User: The target is a CorA family divalent cation transporter from Streptomyces xiaopingdaonensis.

Target sequence: MIEECTLYRAEGPAEHPQDAGEALRRARETADAFLWVALHEPTPEEFARATAGFGLHPLAVEDALRAHQRPKLEVYADALFLVLKPVAYEEGEVSTGELMAFVGDSFAVTVEHGARA

Starting minibinder: DLDEDTIERRIRRAALLLKPMARARLRNGEISIDDVESLFESFLETLAEYSPYRDDILDILDEVIEEDEDDDDD

Predicted starting complex, target first:
């Protein structure tokens, strides 16, 4: 599920575009623009639609969709791939969430797995 | 494979992304301040090998926490 699609720019207000592919083209053409796409427990189909044209590495995509990775940073030609394991504390129990991020020159795609409401 | 300037630029962009990401999640009640701190600590450990932007990331964390507390500010 797409939770956020926000185009940030150095000048002017942030935008909330409806089409991530078009927004990415705009971000790449604008020197101070940066697109953020946030996904929560996406299906492979949802991920592929949201990130079409982003050039994400298939091995990192597989890890992001499968989850259960150790914290890491991997460097790919088109993006950094980060796995973060935030700790959640709820009613005396400790649990670990999992957040993955692809960070390219003009975009970031984040994928969250784990507990939320 | 990538040069240091490209890696550093991408790390800077990742650090700048953490601020709006943390704010969105705090507003939605999906994470607590402790979860934000855990996220930034994990990110800092990853970045320590590539960049001296730890202070910038900590500043972003402080801004997020300060804004949550400053809903009652002067």
């Amino acid at each position: 599920m797409i939770e956020e699609c926000t185009l940030y720019r150095a000048e002017g207000p942030a935008e909330h575009p409806q089409d991530a592919g078009e927004a990415l083209r705009r971000a790449r053409e604008t020197a101070d623009a940066f697109l953020w796409v946030a996904l929560h427990e996406p299906t492979p189909e949802e991920f592929a639609r949201a990130t079409a044209g982003f050039g994400l590495h298939p091995l990192a995509v597989e890890d992001a969709l499968r989850a259960h990775q150790r914290p890491k940073l991997e460097v790919y030609a088109d993006a950094l791939f980060l796995v973060l394991k935030p700790v959640a504390y709820e009613e005396g129990e400790v649990s670990t969430g999992e957040l993955m991020a692809f960070v390219g020159d003009s975009f970031a795609v984040t994928v969250e797995h784990g507990a939320r409401a | 494979d990538l040069d240091e300037d490209t890696i550093e630029r991408r790390i800077r962009r990742a650090a700048l992304l953490l601020k709006p990401m943390a704010r969105a999640r705090l507003r939605n009640g999906e994470i607590s301040i402790d979860d934000v701190e855990s996220l930034f600590e994990s990110f800092l450990e990853t970045l320590a090998e590539y960049s001296p932007y730890r202070d910038d990331i900590l500043d972003i964390l402080d801004e997020v926490i300060e804004e949550d507390e400053d809903d009652d500010d002067d």

All structures here are modeled, so every effect on binding is a prediction, not a measurement.

What do the binder edits R9Y, R10F and F43N do?

Reply: They are predicted to be harmful, leaving no reliable pose. In the starting template, both arginines form salt bridges with target D105, and F43 rests on target L82 and L84. Lost charge pairing and lost hydrophobic bulk could both contribute.

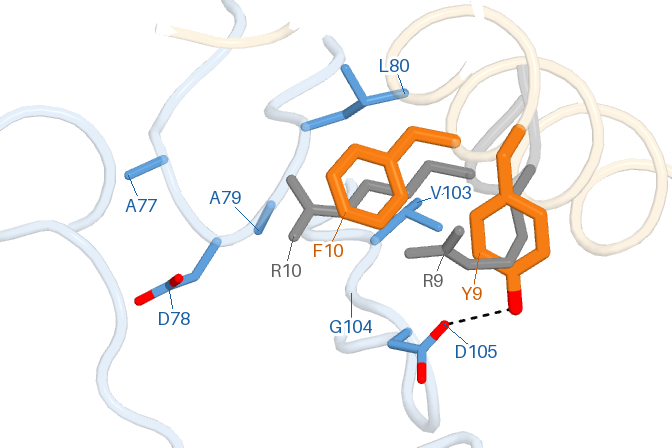
R10F and R9Y near target D78, L80 and D105, with old side chains gray, new ones orange and target residues blue. In every panel, a dashed line is a polar contact in that particular model; the text counts only contacts that most of the models share.

User: What about M21E?

Reply: It comes out behind in the prediction. M21 lies against target W36 and L99, whereas the glutamate variant finds no convincing placement. That greasy patch probably tolerates a charge poorly.

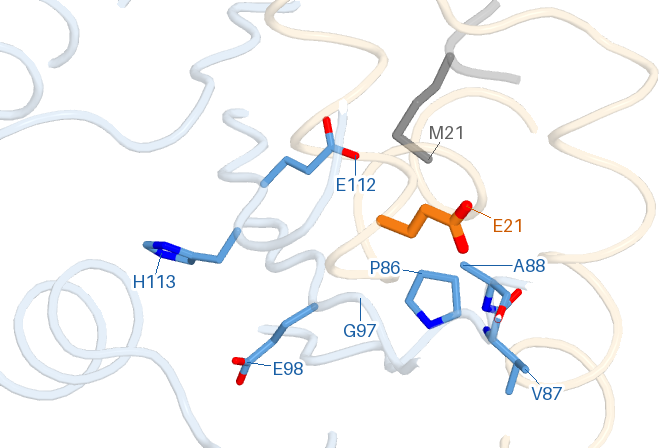
M21E, with the variant laid onto the earlier pose, near target P86, V87 and E112.

User: And R9E, R10Q, R13K and E30P?

Reply: The set is computed to be unfavorable, and its pose is uncertain. It removes all three arginines that contact target D105 and puts an acid in place of one, a plausible cause. E30 only grazes target R116.

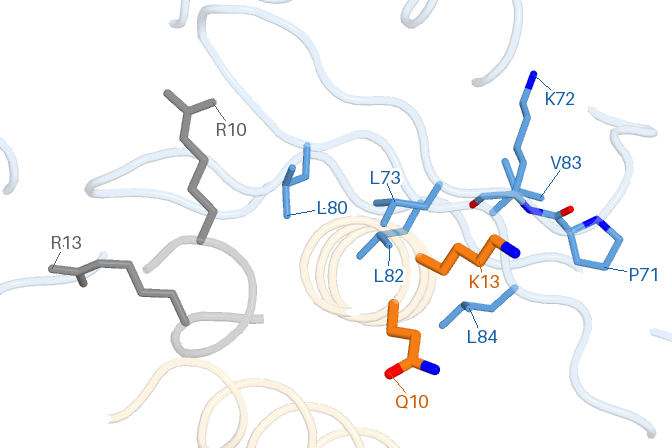
R10Q and R13K, with the variant laid onto the earlier pose, near target L73, L80 and L82.

User: How does S42Q fare?

Reply: It is predicted to be helpful and becomes the template. The serine in helix 2 hardly reaches the target, while glutamine packs against target K85 and hydrogen-bonds to its backbone. The extra length apparently brings a polar group within reach of the main chain.

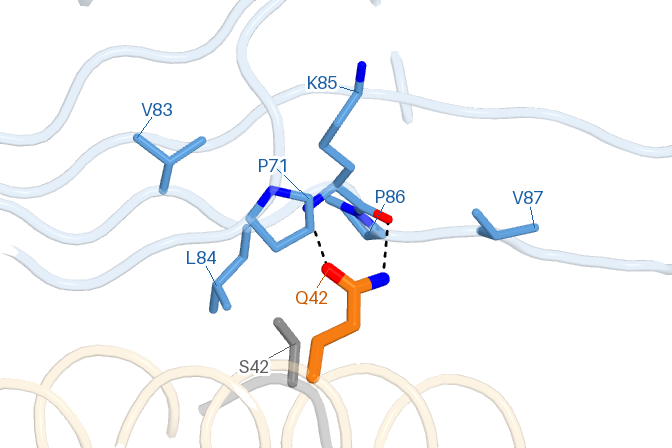
S42Q beside target P71, L84 and K85.

User: What happens with S38Y?

Reply: It comes out far behind in the prediction. S38 has no consistent target contact in this template, yet tyrosine leaves no dependable pose. The ring may be too large for the space near target P86 and V87.

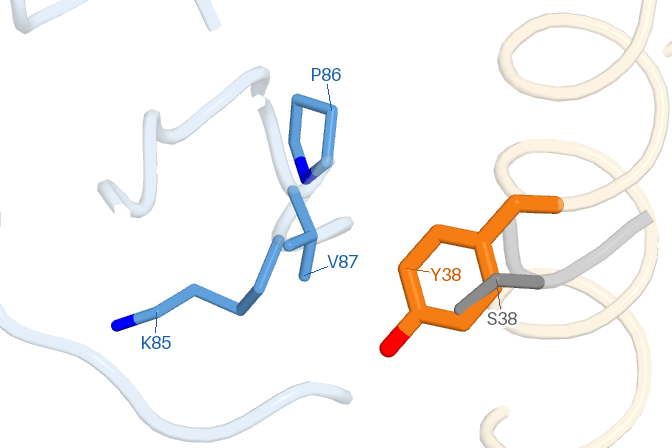
S38Y beside target K85, P86 and V87.

User: How about L17I, P20M, F43W and T46I?

Reply: They are predicted to be harmless but no improvement, so the template stays. I17 adds target F34 to its contacts, M20 adds target Y8, and I46 adds target L73 and L82, while W43 loses target L84. Wider hydrophobic contact does not guarantee a gain.

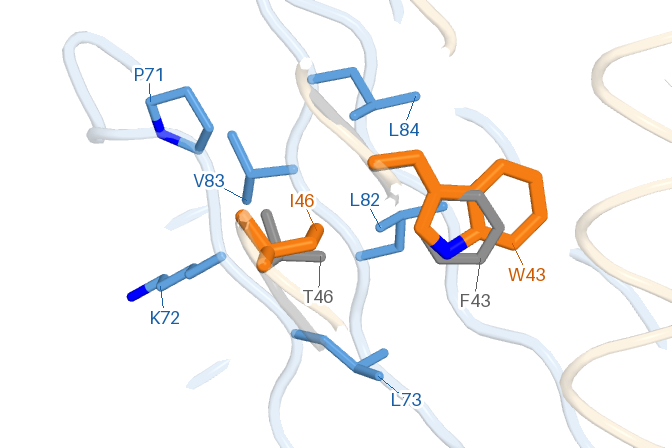
T46I and F43W near target P71, L73, L82 and L84.

User: What do I31M, F43Y and Y53P give?

Reply: This design comes out far ahead in the prediction and is the new template. Y43 keeps phenylalanine's contacts with target L82 and L84, M31 brushes target P86, and position 53 still has no steady partner. Binder Q42 gains packing on target P71 and L84, and R13 bonds to the backbone of target G104. These modest shifts do not reveal which edit matters.

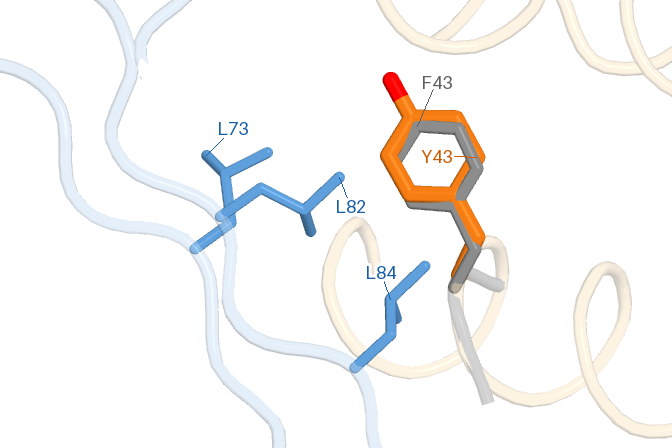
F43Y beside target L73, L82 and L84.

User: And R10Q, R13V and D35E?

Reply: Together they are computed to be unfavorable. Position 10 loses its salt bridge to target D105 and trades backbone bonds to target Y76 and A77 for one to V103. V13 cannot make arginine's bonds to target G104 and D105. E35 gains a bond to the backbone of target Y89, which seems too little to compensate.

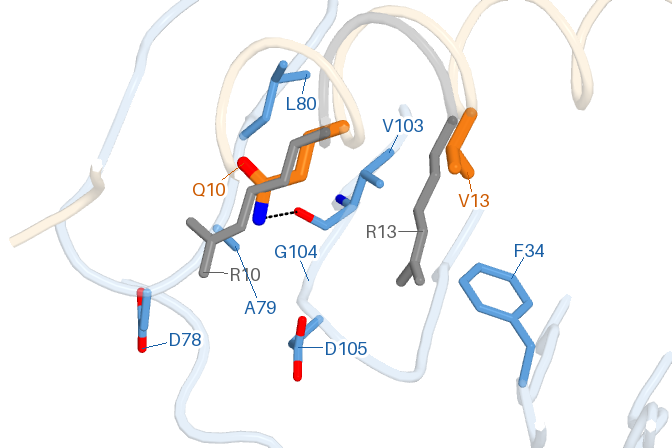
R10Q and R13V near target F34, V103 and D105.

User: What about D35Q with Y43W?

Reply: The pair is predicted to be very harmful. Q35 settles on target A88, and W43 still meets target L82 and L84, but binder P20 and T46 lose target W36 and P71, respectively. The larger ring might shift the binder, although tryptophan appears here in the earlier harmless set.

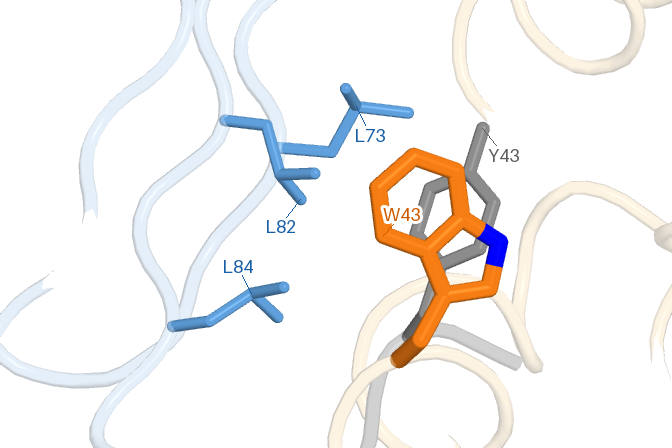
Y43W beside target L73, L82 and L84.

User: How do I7T and R25D fare?

Reply: They come out far behind in the prediction, without a trustworthy pose. I7 covers target V75, and R25 pairs with target E112. Threonine offers less nonpolar surface and aspartate would repel the glutamate, so either could be responsible.

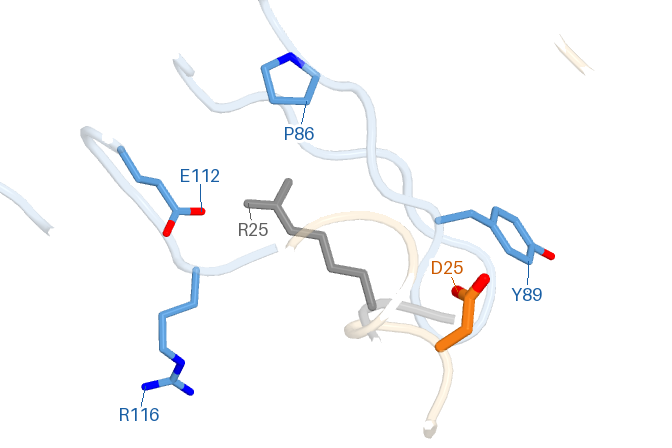
R25D near target Y89, E112 and R116.

User: What about L2V, M21I, A24R and D35Q?

Reply: These are computed to be favorable, and all four enter the template. V2 touches target V75 as well as A77, I21 meets target W36 as well as L99, and Q35 rests on target V87. R24 forms a salt bridge with target E112, which alanine cannot do. Credit cannot be divided, but Q35's presence here casts more suspicion on W43 in their earlier pairing.

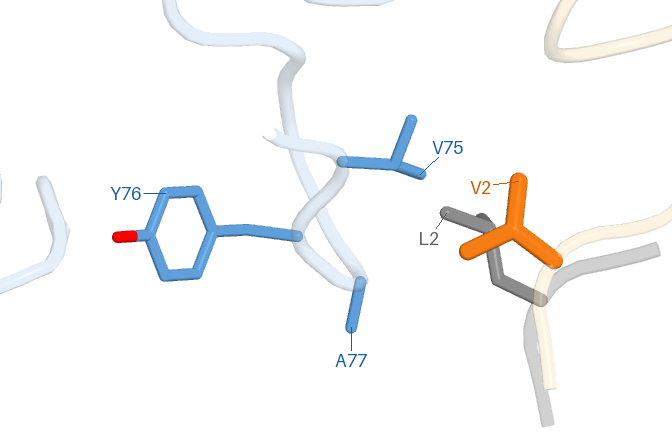
L2V beside target V75, Y76 and A77.

User: And P20I with E30R?

Reply: The pair is predicted to be helpful and is carried forward. I20 stays on target W36 and may suit the helix better than proline. R30 exchanges a backbone bond with target Y89 for packing on A117. Meanwhile, binder R24 switches from target E112 to E4 and also lies against W36, so the benefit may be indirect.

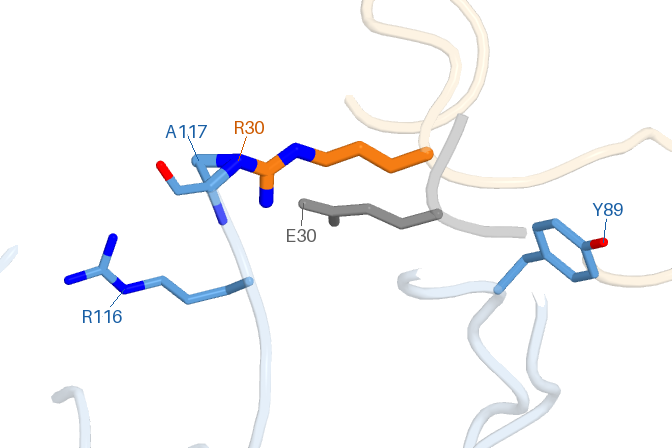
E30R near target Y89, R116 and A117.

User: What do I11D and Q42H do?

Reply: They are computed to be strongly unfavorable. H42 keeps the bond to the backbone of target K85 but loses P71. Position 11, only lightly touching the target, now holds a charge near target L73 and L80, which may be costly.

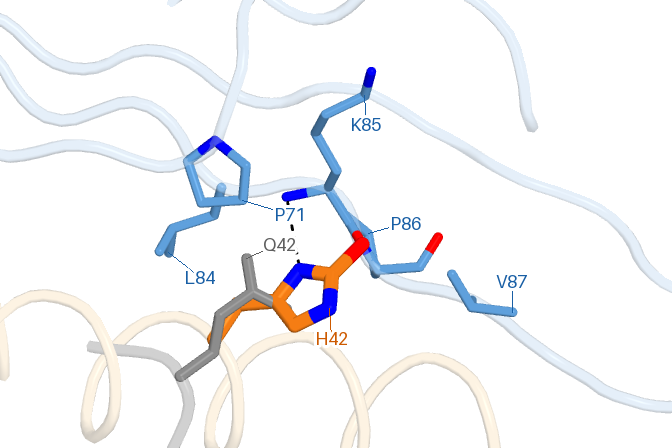
Q42H beside target P71, L84 and K85.

User: How about E37K and V64S?

Reply: This design comes out behind in the prediction. Neither position steadily touches the target before or after, so direct contacts do not explain it. Binder Q42 loses target P71 and L84, perhaps through a change in how the binder's helices sit.

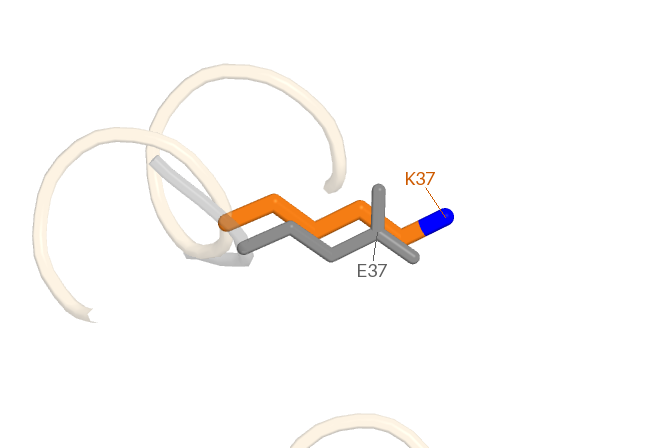
E37K, with no target residue close enough to be drawn.

User: What happens with L17Y and R25F?

Reply: They are predicted to be very harmful. Y17 gives up leucine's place on target W36 and T110 for F34, V103, F107 and A108. F25 still touches target E112 but cannot form a salt bridge. Binder R30 picks up that pairing, apparently without making good the losses.

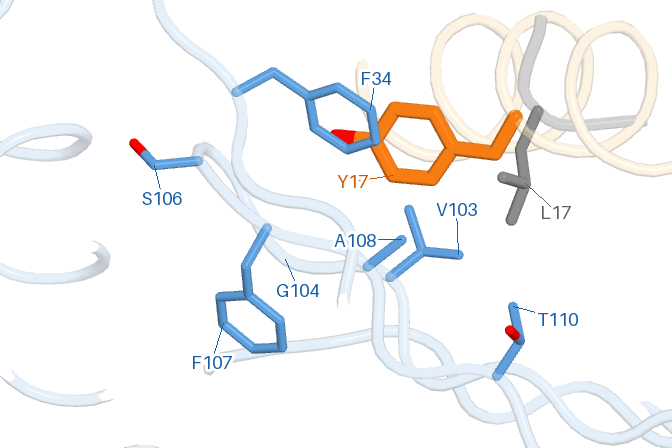
L17Y near target F34, V103, F107 and A108.

User: And Q35W with Q42L?

Reply: The prediction puts them far behind. L42 packs on target P71 and L84, but its nonpolar side chain cannot bond to the backbone of K85. W35 leans on target P86, while binder Y43 and T46 each lose a contact. Both the missing bond and the added bulk may unsettle helix 2.

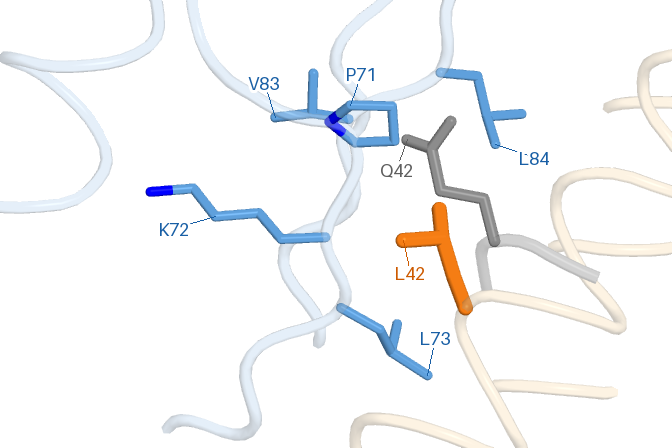
Q42L, with the old binder laid onto the new pose, near target P71, V83 and L84.

User: What about E41A, T46V and D73N?

Reply: They are computed to be unfavorable. V46 keeps target P71 and K72 but swaps L82 for L73, and binder Q42 loses target P71 and L84. Binder positions 41 and 73 have no steady target contact either way, leaving the cause unclear.

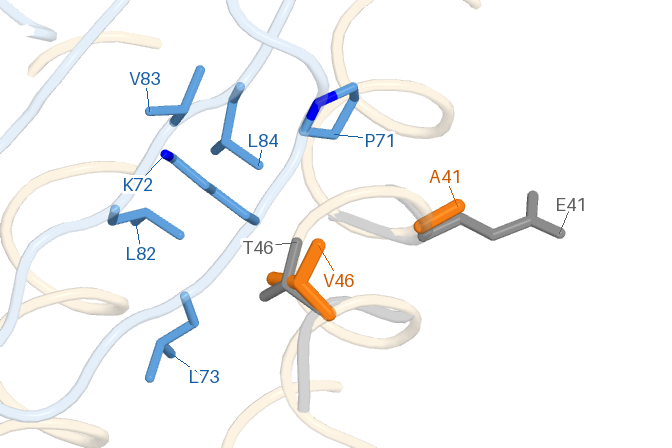
T46V and E41A near target P71, K72, L73 and L82.

User: Which design is best overall, and what does this target want?

Reply: The best is the template completed by P20I and E30R, which comes out far ahead of the start in the prediction, with a confidently modeled interface. It carries L2V, P20I, M21I, A24R, E30R, I31M, D35Q, S42Q, F43Y and Y53P.

Its sequence: DVDEDTIERRIRRAALLLKIIARRRLRNGRMSIDQVESLFEQYLETLAEYSPPRDDILDILDEVIEEDEDDDDD

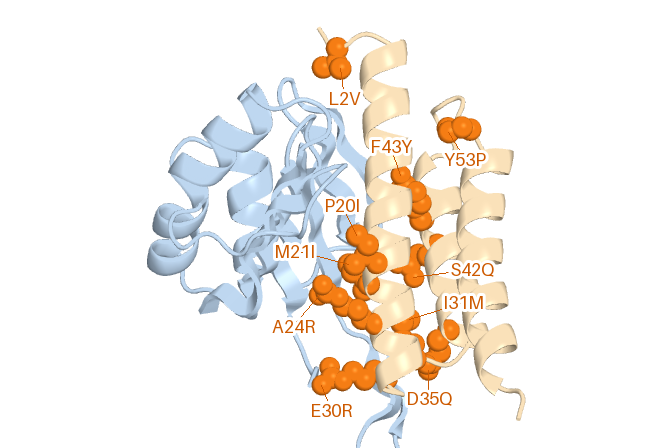
The whole final complex, with the target pale blue, the binder pale orange and side chains that differ from the start as orange spheres.

On helix 1, the predictions favor arginines at 9, 10 and 13 around target D105, and at 24 and 25 facing target E4 and E112. They favor aliphatic side chains at binder positions 17, 20 and 21 on target W36, and at 2 and 7 on target V75.

On helix 2, they favor glutamine at 42 to reach the backbone of target K85, the only gain traced to a single edit. Around it, binder L39, Y43, T46 and Y50 cover the target surface formed by P71, L73, L82 and L84.

They disfavor glutamate at binder position 21 and tyrosine at 38. Less certainly, because these edits come in groups, they argue against removing the arginines at 9, 10, 13 or 25, placing an acid at 11, replacing Q42, or putting larger rings at 17, 35 or 43.